# Side-chain swaps in a minibinder for a histidine kinase domain

The target is a signal transduction histidine kinase dimerisation/phosphoacceptor domain-containing protein from Acidobacteriota.

Target sequence: MELEPISRKAYAFAEIKSKSGIPWRGAIISHRLETPFDSIESALEYMNLLLEATRESQEQVETEIVRTDSRLARRKQALQLVSHKLAKLSSHIATSRCILNDLRMLRRLLLEERKPPEDPSIA

Starting binder sequence: SEEEEARRIAREVAEEVLEEAERSGMGGRSRKKLKALAELAVLAAESGDPELVEILFIVLYLFLRRRR

Folding the sequences together gives this model.
């Protein structure tokens, strides 16, 4: 795995994925996924964990980029791609948090002190 | 089959990460972070996002190397 050429690794994984393309319901996935989605609050904490981990990883990758000898252009380029994708992942996670917060607000409106069938216009 | 192989690889990486975190005595929150990343990598493999899987594998191995 050791930061091989980006395009070769990407194609190797894409080739495997395109032939499978099917959801893998292995025991490990169901065993590991059952905890964080019992509530909106648990999902928000999960997103916070992911965002922290992603940002920490991006910082580590940025440090590795600076430390990498310019003679190792392929390694530098691979690390730069990783950093770019981590920035994109962070953006997706932040968007997911916004959506979860919106759902929490809607749940509060529907379940707590205001009757759900009051009025669809919230403004 | 290749789909079984990809699923196997993602599962093996996830297991390897969790074992290494346990061996290294990684703190509870850091362990939760690695578990979340590993689970995301498996989901990415199932969803057919090989670039994300590759990125997450690299990140996981860098994390483990730094922890040593």
């Amino acid at each position: 795995m050791e930061l091989e050429p980006i395009s070769r690794k990407a194609y190797a994984f894409a080739e495997i994925k395109s032939k499978s393309g099917i959801p893998w319901r292995g025991a490990i996935i169901s065993h590991r996924l059952e905890t964080p989605f019992d509530s909106i609050e648990s999902a928000l904490e999960y997103m916070n964990l992911l965002l922290e981990a992603t940002r920490e990883s991006q910082e580590q990758v940025e440090t590795e980029i600076v430390r990498t000898d310019s003679r190792l252009a392929r390694r530098k380029q691979a690390l730069q791609l990783v950093s770019h994708k981590l920035a994109k992942l962070s953006s997706h996670i932040a968007t997911s948090r916004c959506i979860l917060n919106d759902l929490r607000m809607l749940r509060r409106l529907l379940l707590e002190e205001r009757k759900p069938p009051e009025d669809p216009s919230i403004a | 089959s290749e789909e079984e192989e990809a699923r196997r690889i993602a599962r093996e990486v996830a297991e390897e990460v969790l074992e290494e975190a346990e061996r290294s005595g990684m703190g509870g929150r850091s362990r939760k972070k690695l578990k979340a990343l590993a689970e995301l990598a498996v989901l990415a493999a199932e969803s057919g996002d090989p670039e994300l899987v590759e990125i997450l594998f690299i990140v996981l191995y860098l994390f483990l190397r730094r922890r040593r």

Every structure here is a prediction, and every binding outcome is inferred from those structures rather than measured.

1. Do E51R and L62K together help, hurt or make no difference? They are predicted to hurt. In the binder's third helix, Glu51 forms a salt bridge with the target's Lys85, while Leu62 grazes target Gln60 and Val61. Arginine would turn that attraction into repulsion, and lysine puts a charge beside a nonpolar valine. The mutant cannot be placed reliably on the target, and either swap could be responsible.

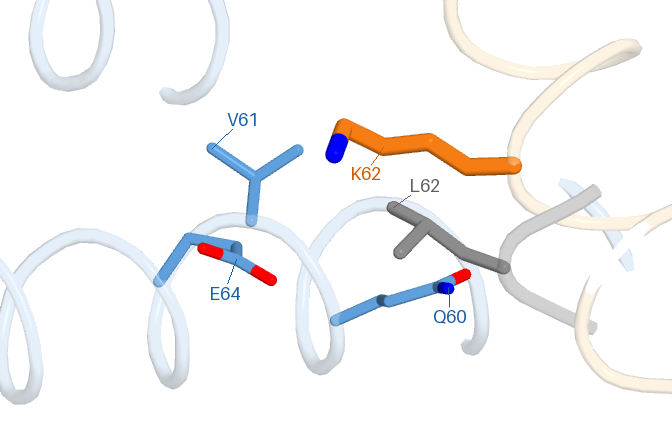
L62K near target Gln60, Val61 and Glu64, with the old side chain in gray, the new one in orange and target residues in blue. Only one of the repeated predictions is pictured each time, with dashes for its possible hydrogen bonds; the description keeps to bonds found in a majority of the models.

2. Does A36M leave binding unchanged? No, predicted binding goes down. Ala36, in the binder's second helix, nestles against the target's Tyr46 and Leu50. With methionine there, no dependable binding arrangement emerges. The surface suits a nonpolar residue, but the likely problem is room: a gap that fits a methyl group may not take a long side chain.

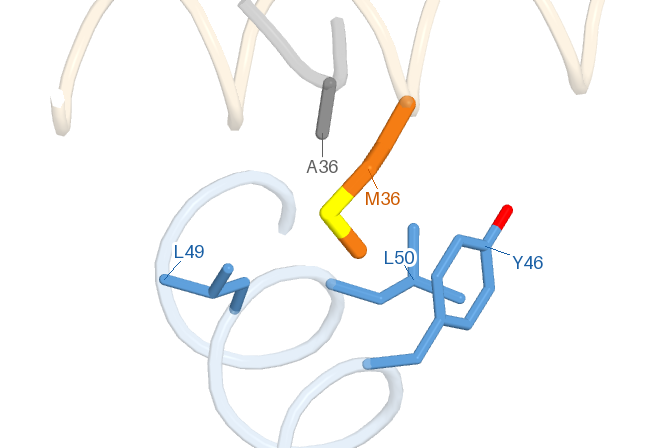
A36M beside target Tyr46, Leu49 and Leu50.

3. Would F57R with R67H make the binder better? Probably, yes. Neither third-helix position has a lasting target contact beforehand. Afterwards the binder shifts, its Arg57 lies against target Phe13, and its His67 brushes target Glu56. Arginine's flat, charged tip can sit well on an aromatic ring, which may contribute, although the shift also brings binder Arg65 near the like-charged target Arg67. The credit belongs to the pair, and this mutant becomes the parent sequence.

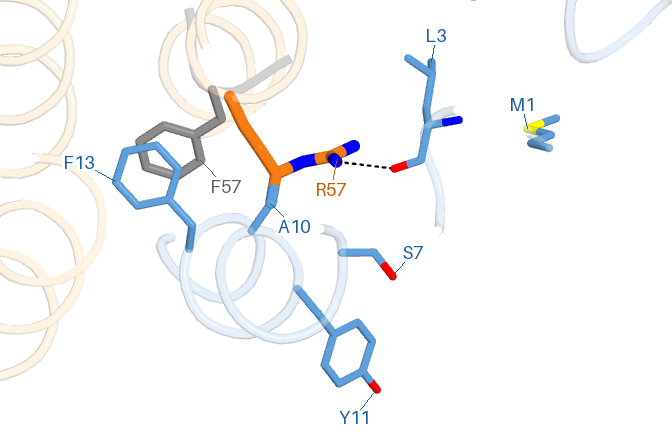
F57R with nearby target residues, including Ser7, Ala10, Tyr11 and Phe13.

4. Do L37F and L62V compromise binding? Yes, severely, according to the prediction. The binder's Leu37, in the second helix, rests on target Ala53, and its Leu62 on target Val61. The mutant has no trustworthy placement. A rigid ring may crowd the first site, and a shorter side chain may fall short at the second, but the two effects cannot be separated.

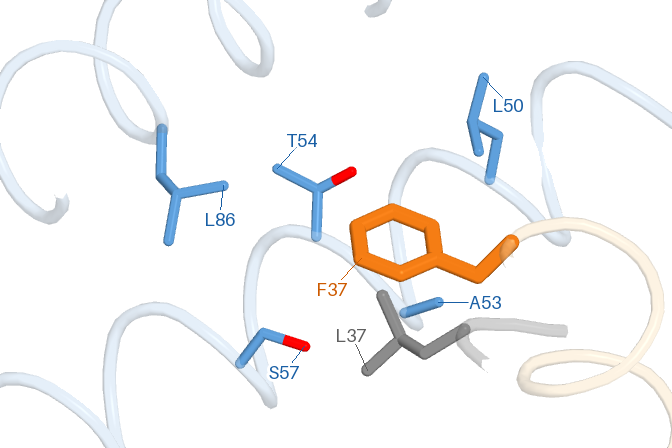
L37F among target Leu50, Ala53, Thr54, Ser57 and Leu86.

5. Would the mutant with E46D and P50N bind better or worse than the parent sequence? Neither; it is predicted to bind about the same. These binder positions flank the turn between the second and third helices, and neither holds a contact with the target before or after. The binder moves and its Glu39 loses a hydrogen bond to target Tyr46, at no evident net cost. The swaps are not kept.

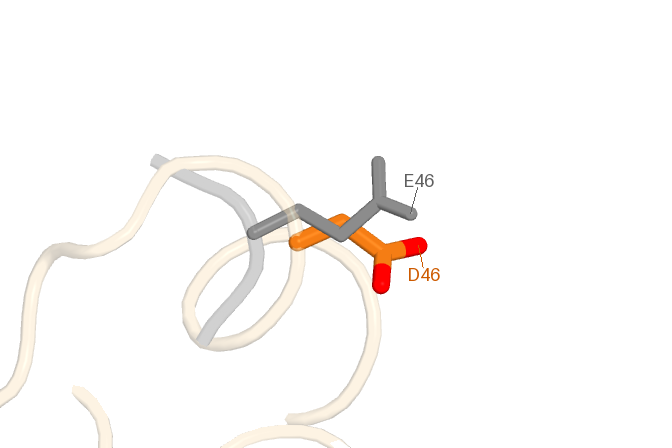
E46D, with the old binder overlaid on the new pose and no target residue close enough to draw.

6. How do I58M and H67R affect the favourability of binding? In the model, it goes down. In the binder's third helix, Met58 makes fuller contact with target Val82 than isoleucine did, while the restored arginine at 67 gives up histidine's light touch on target Glu56. Binder Arg65 also moves away from target Arg67. Closer packing and less repulsion both sound useful, so the contacts do not readily explain the decline.

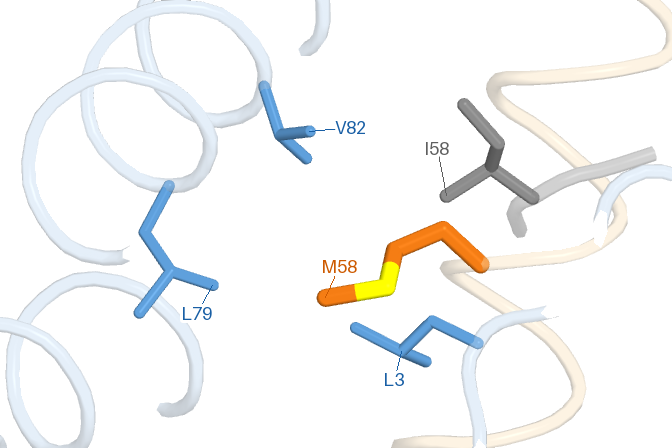
I58M near target Leu3, Leu79 and Val82.

7. Is E2R helpful, harmful or neutral? Neutral, by prediction. Position 2 lies at the start of the binder's first helix, and neither glutamate nor arginine engages the target consistently. The binder's placement changes, but reversing a charge away from the interface seems to matter little, and the parent sequence stays as it is.

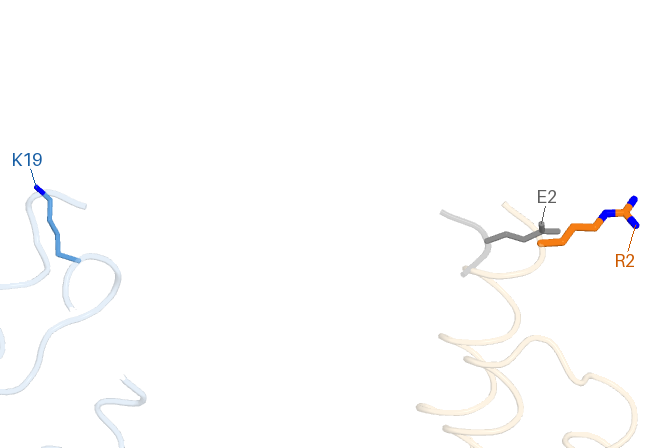
E2R with target Lys19.

8. Is binding the same after A6L and V13I? No, it is predicted to go up. Both swaps enlarge nonpolar side chains in the binder's first helix, and neither position has a persistent target contact in either form. The binder settles differently on the target. Better packing among its own helices is one possible cause, though the target contacts offer no explanation. Both swaps join the parent sequence.

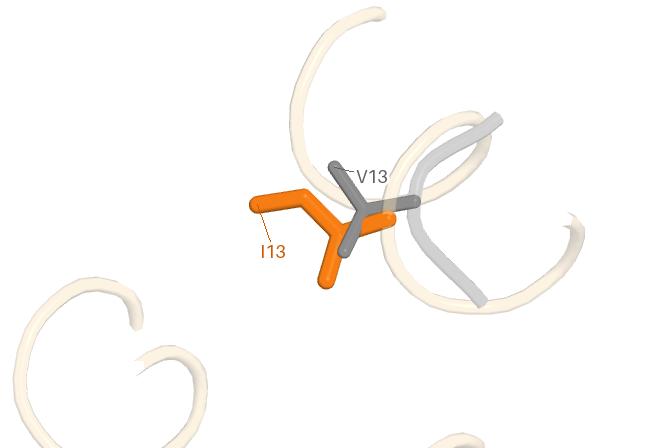
V13I, with the old binder overlaid on the new pose and no target residue within drawing range.

9. Would L62T improve the binder? Probably not; it looks much worse. Binder Leu62 only skims target Gln60 and Val61, and threonine keeps just the faint Gln60 contact as the binder shifts. That is a small visible loss for so large a drop. Threonine is shorter, more polar and less comfortable in a helix than leucine, so it may weaken both the third helix and its fit.

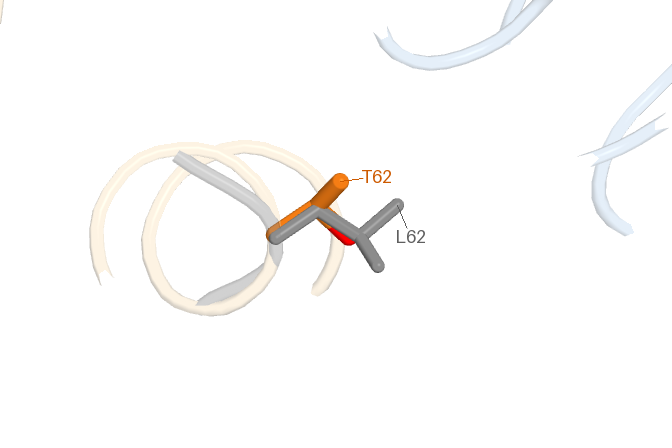
L62T, with the old binder overlaid on the new pose and no target residue near enough to show.

10. Is binding compromised by L37Q and R57S? Yes, the predicted loss is large. The binder's Gln37 still lies against target Ala53, as leucine did, and adds hydrogen bonds to that residue's backbone and to target Ser57. The binder's own Ser57 loses arginine's slight contact with target Ser7, and the pose changes. New hydrogen bonds need not be a gain, since a buried amide must first shed its water. That cost, the missing arginine or both could explain the result.

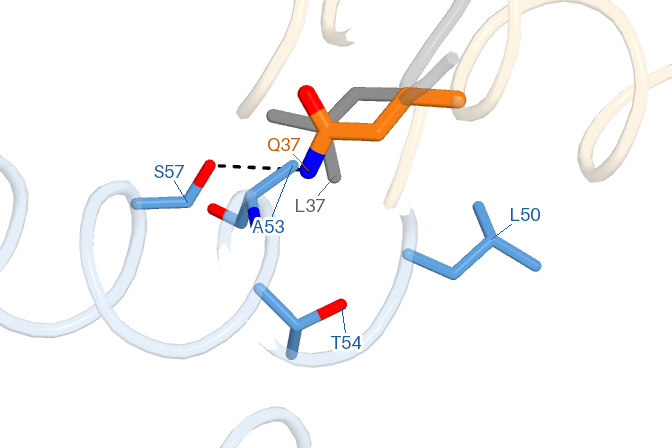
L37Q beside target Leu50, Ala53, Thr54 and Ser57.

11. Would R57Y with F63S bind better or worse than the parent sequence? Far worse, the prediction says. Binder Tyr57 leans on target Phe13, whereas arginine just reached target Ser7. Further along the third helix, Ser63 hydrogen-bonds to target Gln60, replacing phenylalanine's glancing contacts with target Ser57 and Gln60. The binder shifts and its Glu39 loses the bond to target Tyr46. Removing a large nonpolar side chain may loosen the helix bundle, but neither swap can be singled out here.

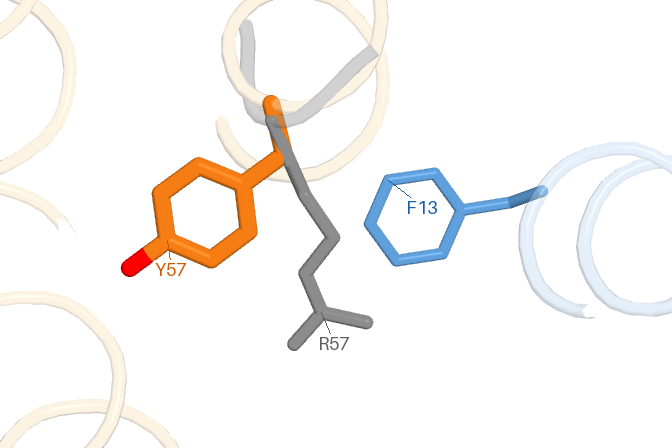
R57Y with target Phe13, the old binder overlaid on the new pose.

12. What do E16A and I55L do to the favourability of binding? It is predicted to be essentially unaffected. Binder position 16, in the first helix, has no regular target partner either way. In the third helix, Ile55 touches target Val82 and Lys85, while leucine touches Lys85 and Leu86. As the binder moves, its Phe63 meets target Ala53 and its Glu39 lets go of target Tyr46. This looks like an even trade of contacts, and the swaps are left behind.

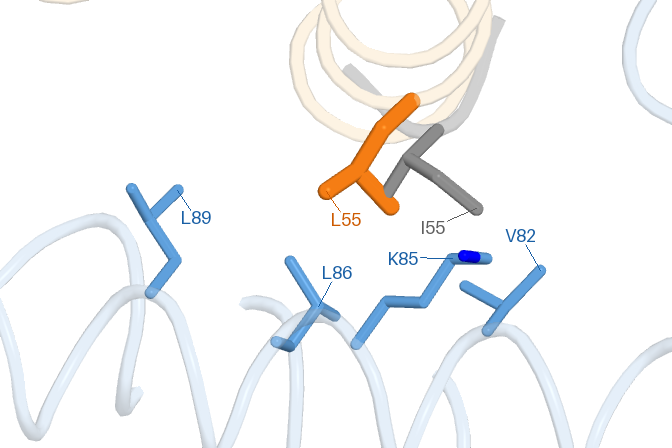
I55L against target Val82, Lys85, Leu86 and Leu89.

13. Does R57Y alone help, hurt or do nothing? It is predicted to hurt badly. The binder loses Arg57's marginal contact with target Ser7, tyrosine finds no stable partner, and the shifted pose brings binder Leu62 against target Glu64. This swap is therefore enough for a large drop without F63S. Arginine's charge or flexibility may suit this edge of the interface better than a ring, though so faint a contact hardly accounts for the difference.

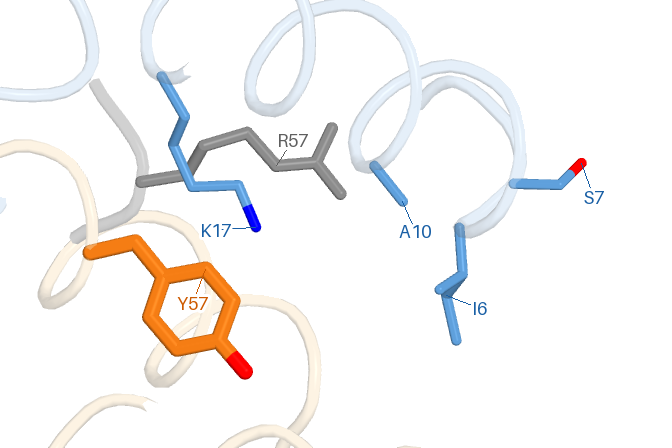
R57Y near target Ile6, Ser7, Ala10 and Lys17.

14. Does K33Y leave binding as it was? No, predicted binding falls sharply. Lys33, in the binder's second helix, lays its chain along target Glu52 and Ala53 and forms salt bridges with target Glu52 and Glu56. Tyrosine cannot supply that positive charge and is bulkier too. The mutant has no convincing bound position, which suggests that this acidic patch anchors the binder.

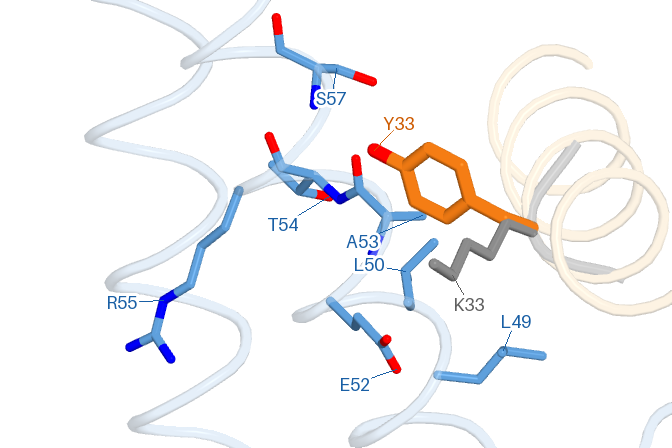
K33Y overlaid on the earlier design's pose, with target residues including Leu49, Glu52 and Ala53.

15. Would E39I make for a better binder? Probably, yes, and by a wide margin. Glu39, in the binder's second helix, hydrogen-bonds to target Tyr46. Isoleucine packs against that tyrosine instead, and the binder shifts so that its Leu18 reaches target Leu33. The likely gain comes from covering a nonpolar patch without having to bury a charge. It fits with mutants 5 and 12, which lose the same hydrogen bond without a predicted net penalty. E39I enters the parent sequence.

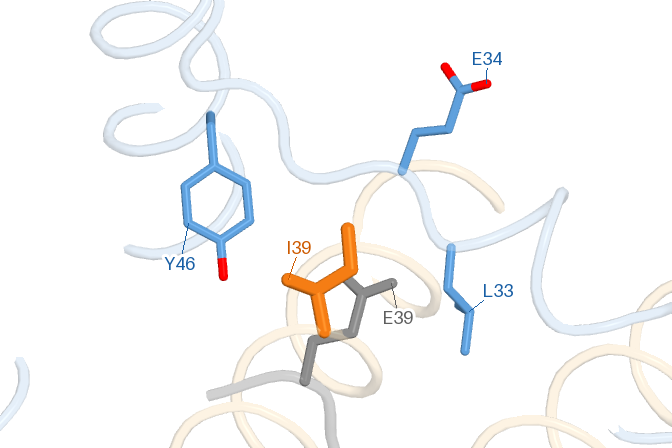
E39I beside target Leu33, Glu34 and Tyr46.

16. Do L56M and L62F weaken binding? Yes, in the prediction they do. Binder position 56 stays clear of the target. By now binder Leu62 lies against target Gln60 and Glu64, with a backbone hydrogen bond to Gln60. Phenylalanine loses that bond but extends to target Val61 and Leu79, and binder Ile58, Phe63 and Arg66 gain contacts too. However, binder Glu51 loses its salt bridge to target Lys85, and binder Val59 leaves target Ser57. The ring may lever the third helix out of place, although L56M could play a part.

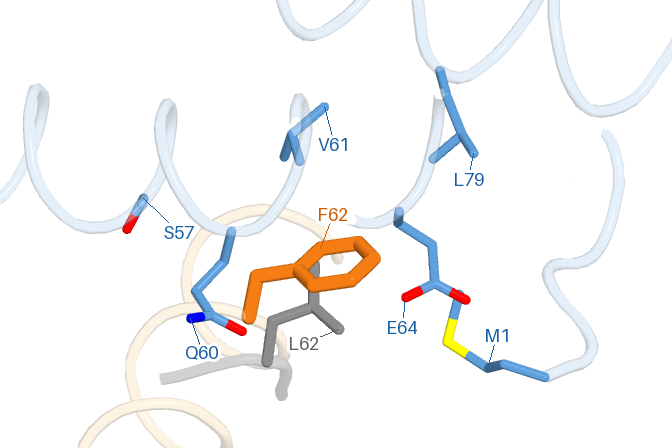
L62F among target residues including Gln60, Val61, Glu64 and Leu79.

17. Would K32R with R65K bind more or less tightly than the parent sequence? Neither; the two are modelled as about equal. In the binder's second helix, Arg32 keeps lysine's contact with target Leu49 and adds a salt bridge to target Glu45. In the third, Lys65 keeps the salt bridge to target Glu64 and avoids the close approach to target Arg67. The binder shifts, and its Arg29 slips off target Leu49. Exposed salt bridges often add little, and the changes may simply cancel, so neither swap is retained.

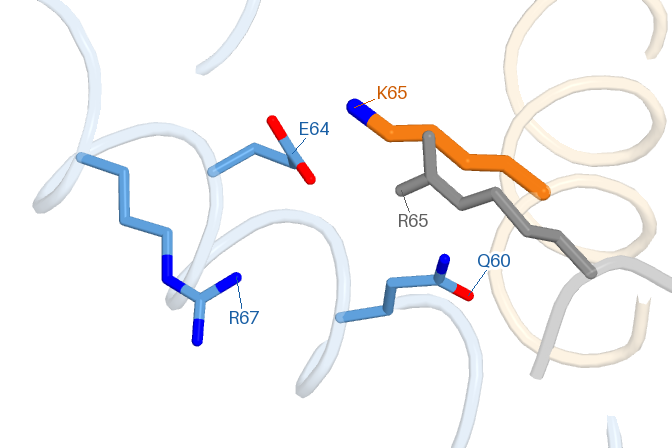
R65K with target Gln60, Glu64 and Arg67.

18. How does the favourability of binding respond to E15M and L37F? It is predicted to drop steeply. Glu15, in the binder's first helix, makes only passing contact with target Ser30, while binder Leu37 sits on target Ala53. The mutant cannot be positioned with any certainty. L37F also appears in mutant 4, with a different partner swap and the same result. Crowding by the ring is thus a reasonable suspicion, though the swap is never tested alone.

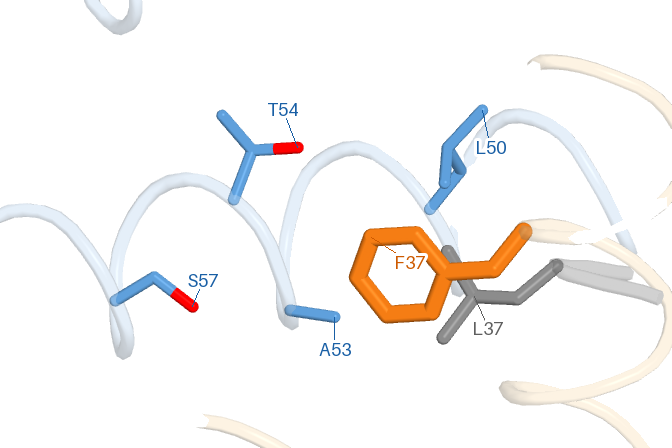
L37F next to target Leu50, Ala53, Thr54 and Ser57.

19. Is I9R a help, a hindrance or neutral? It is predicted to be neutral. Neither isoleucine nor arginine at this first-helix position keeps hold of the target. The binder adjusts and its Ala14 comes against target Leu33, but that small addition brings no clear benefit. The parent sequence is unchanged.

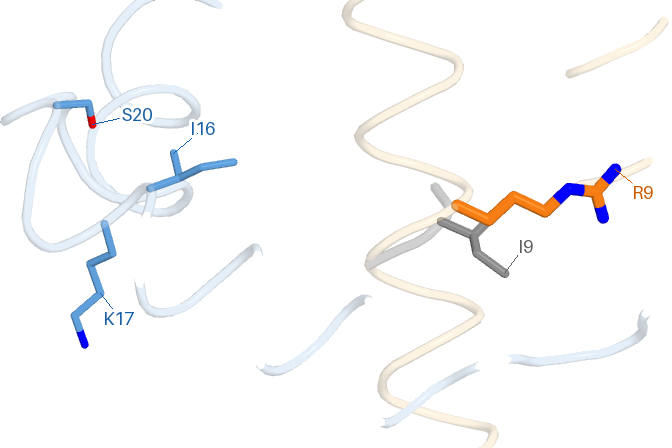
I9R near target Ile16, Lys17 and Ser20.

The best design overall is mutant 15, which carries A6L, V13I, E39I, F57R and R67H. It is predicted to bind far better than the starting binder, and its interface is modelled with confidence.

Final binder sequence: SEEEELRRIAREIAEEVLEEAERSGMGGRSRKKLKALAILAVLAAESGDPELVEILRIVLYLFLRRHR

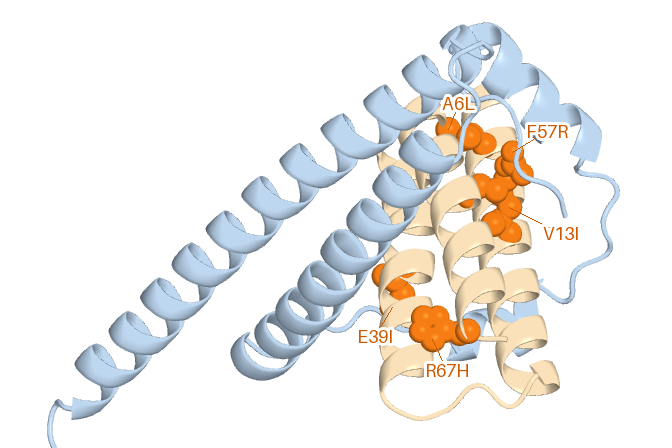
The final complex, with the target in pale blue, the binder in pale orange and side chains that differ from the start as orange spheres.

For this target, the predictions favor a closely fitted nonpolar centre, supplied largely by the binder's second helix. Ala36 sits on target Tyr46 and Leu50, Leu37 on target Ala53, and Ile39 on target Tyr46. Around them, binder Leu40 covers target Leu50 and Leu89, Leu43 meets target Phe37, and Leu18 meets target Leu33. Position 36 appears to need a small side chain, and position 39 does much better with a nonpolar one than with an acid. In the third helix, Ile55 and Val59 cover target Val82, Lys85, Leu86 and Ser57, while Leu62 lies along target Gln60 and Glu64.

Around that centre, the predictions favor complementary charges. Binder Arg29, Lys33, Arg65 and Arg66 face the target's Glu52, Glu56 and Glu64, while binder Glu51 and Glu22 pair with target Lys85 and Arg32. Arginine is also preferred at binder position 57, for reasons the contacts leave unclear.

On the binder, the predictions argue against methionine at 36, tyrosine at 33 or 57, and threonine at 62. Every other replacement of Leu37 or Leu62 also fares worse, as does reversing the charge at 51, though always alongside a second swap. Extra hydrogen bonds or broader contact are no guarantee of better predicted binding, especially when they disturb a fit that is already there.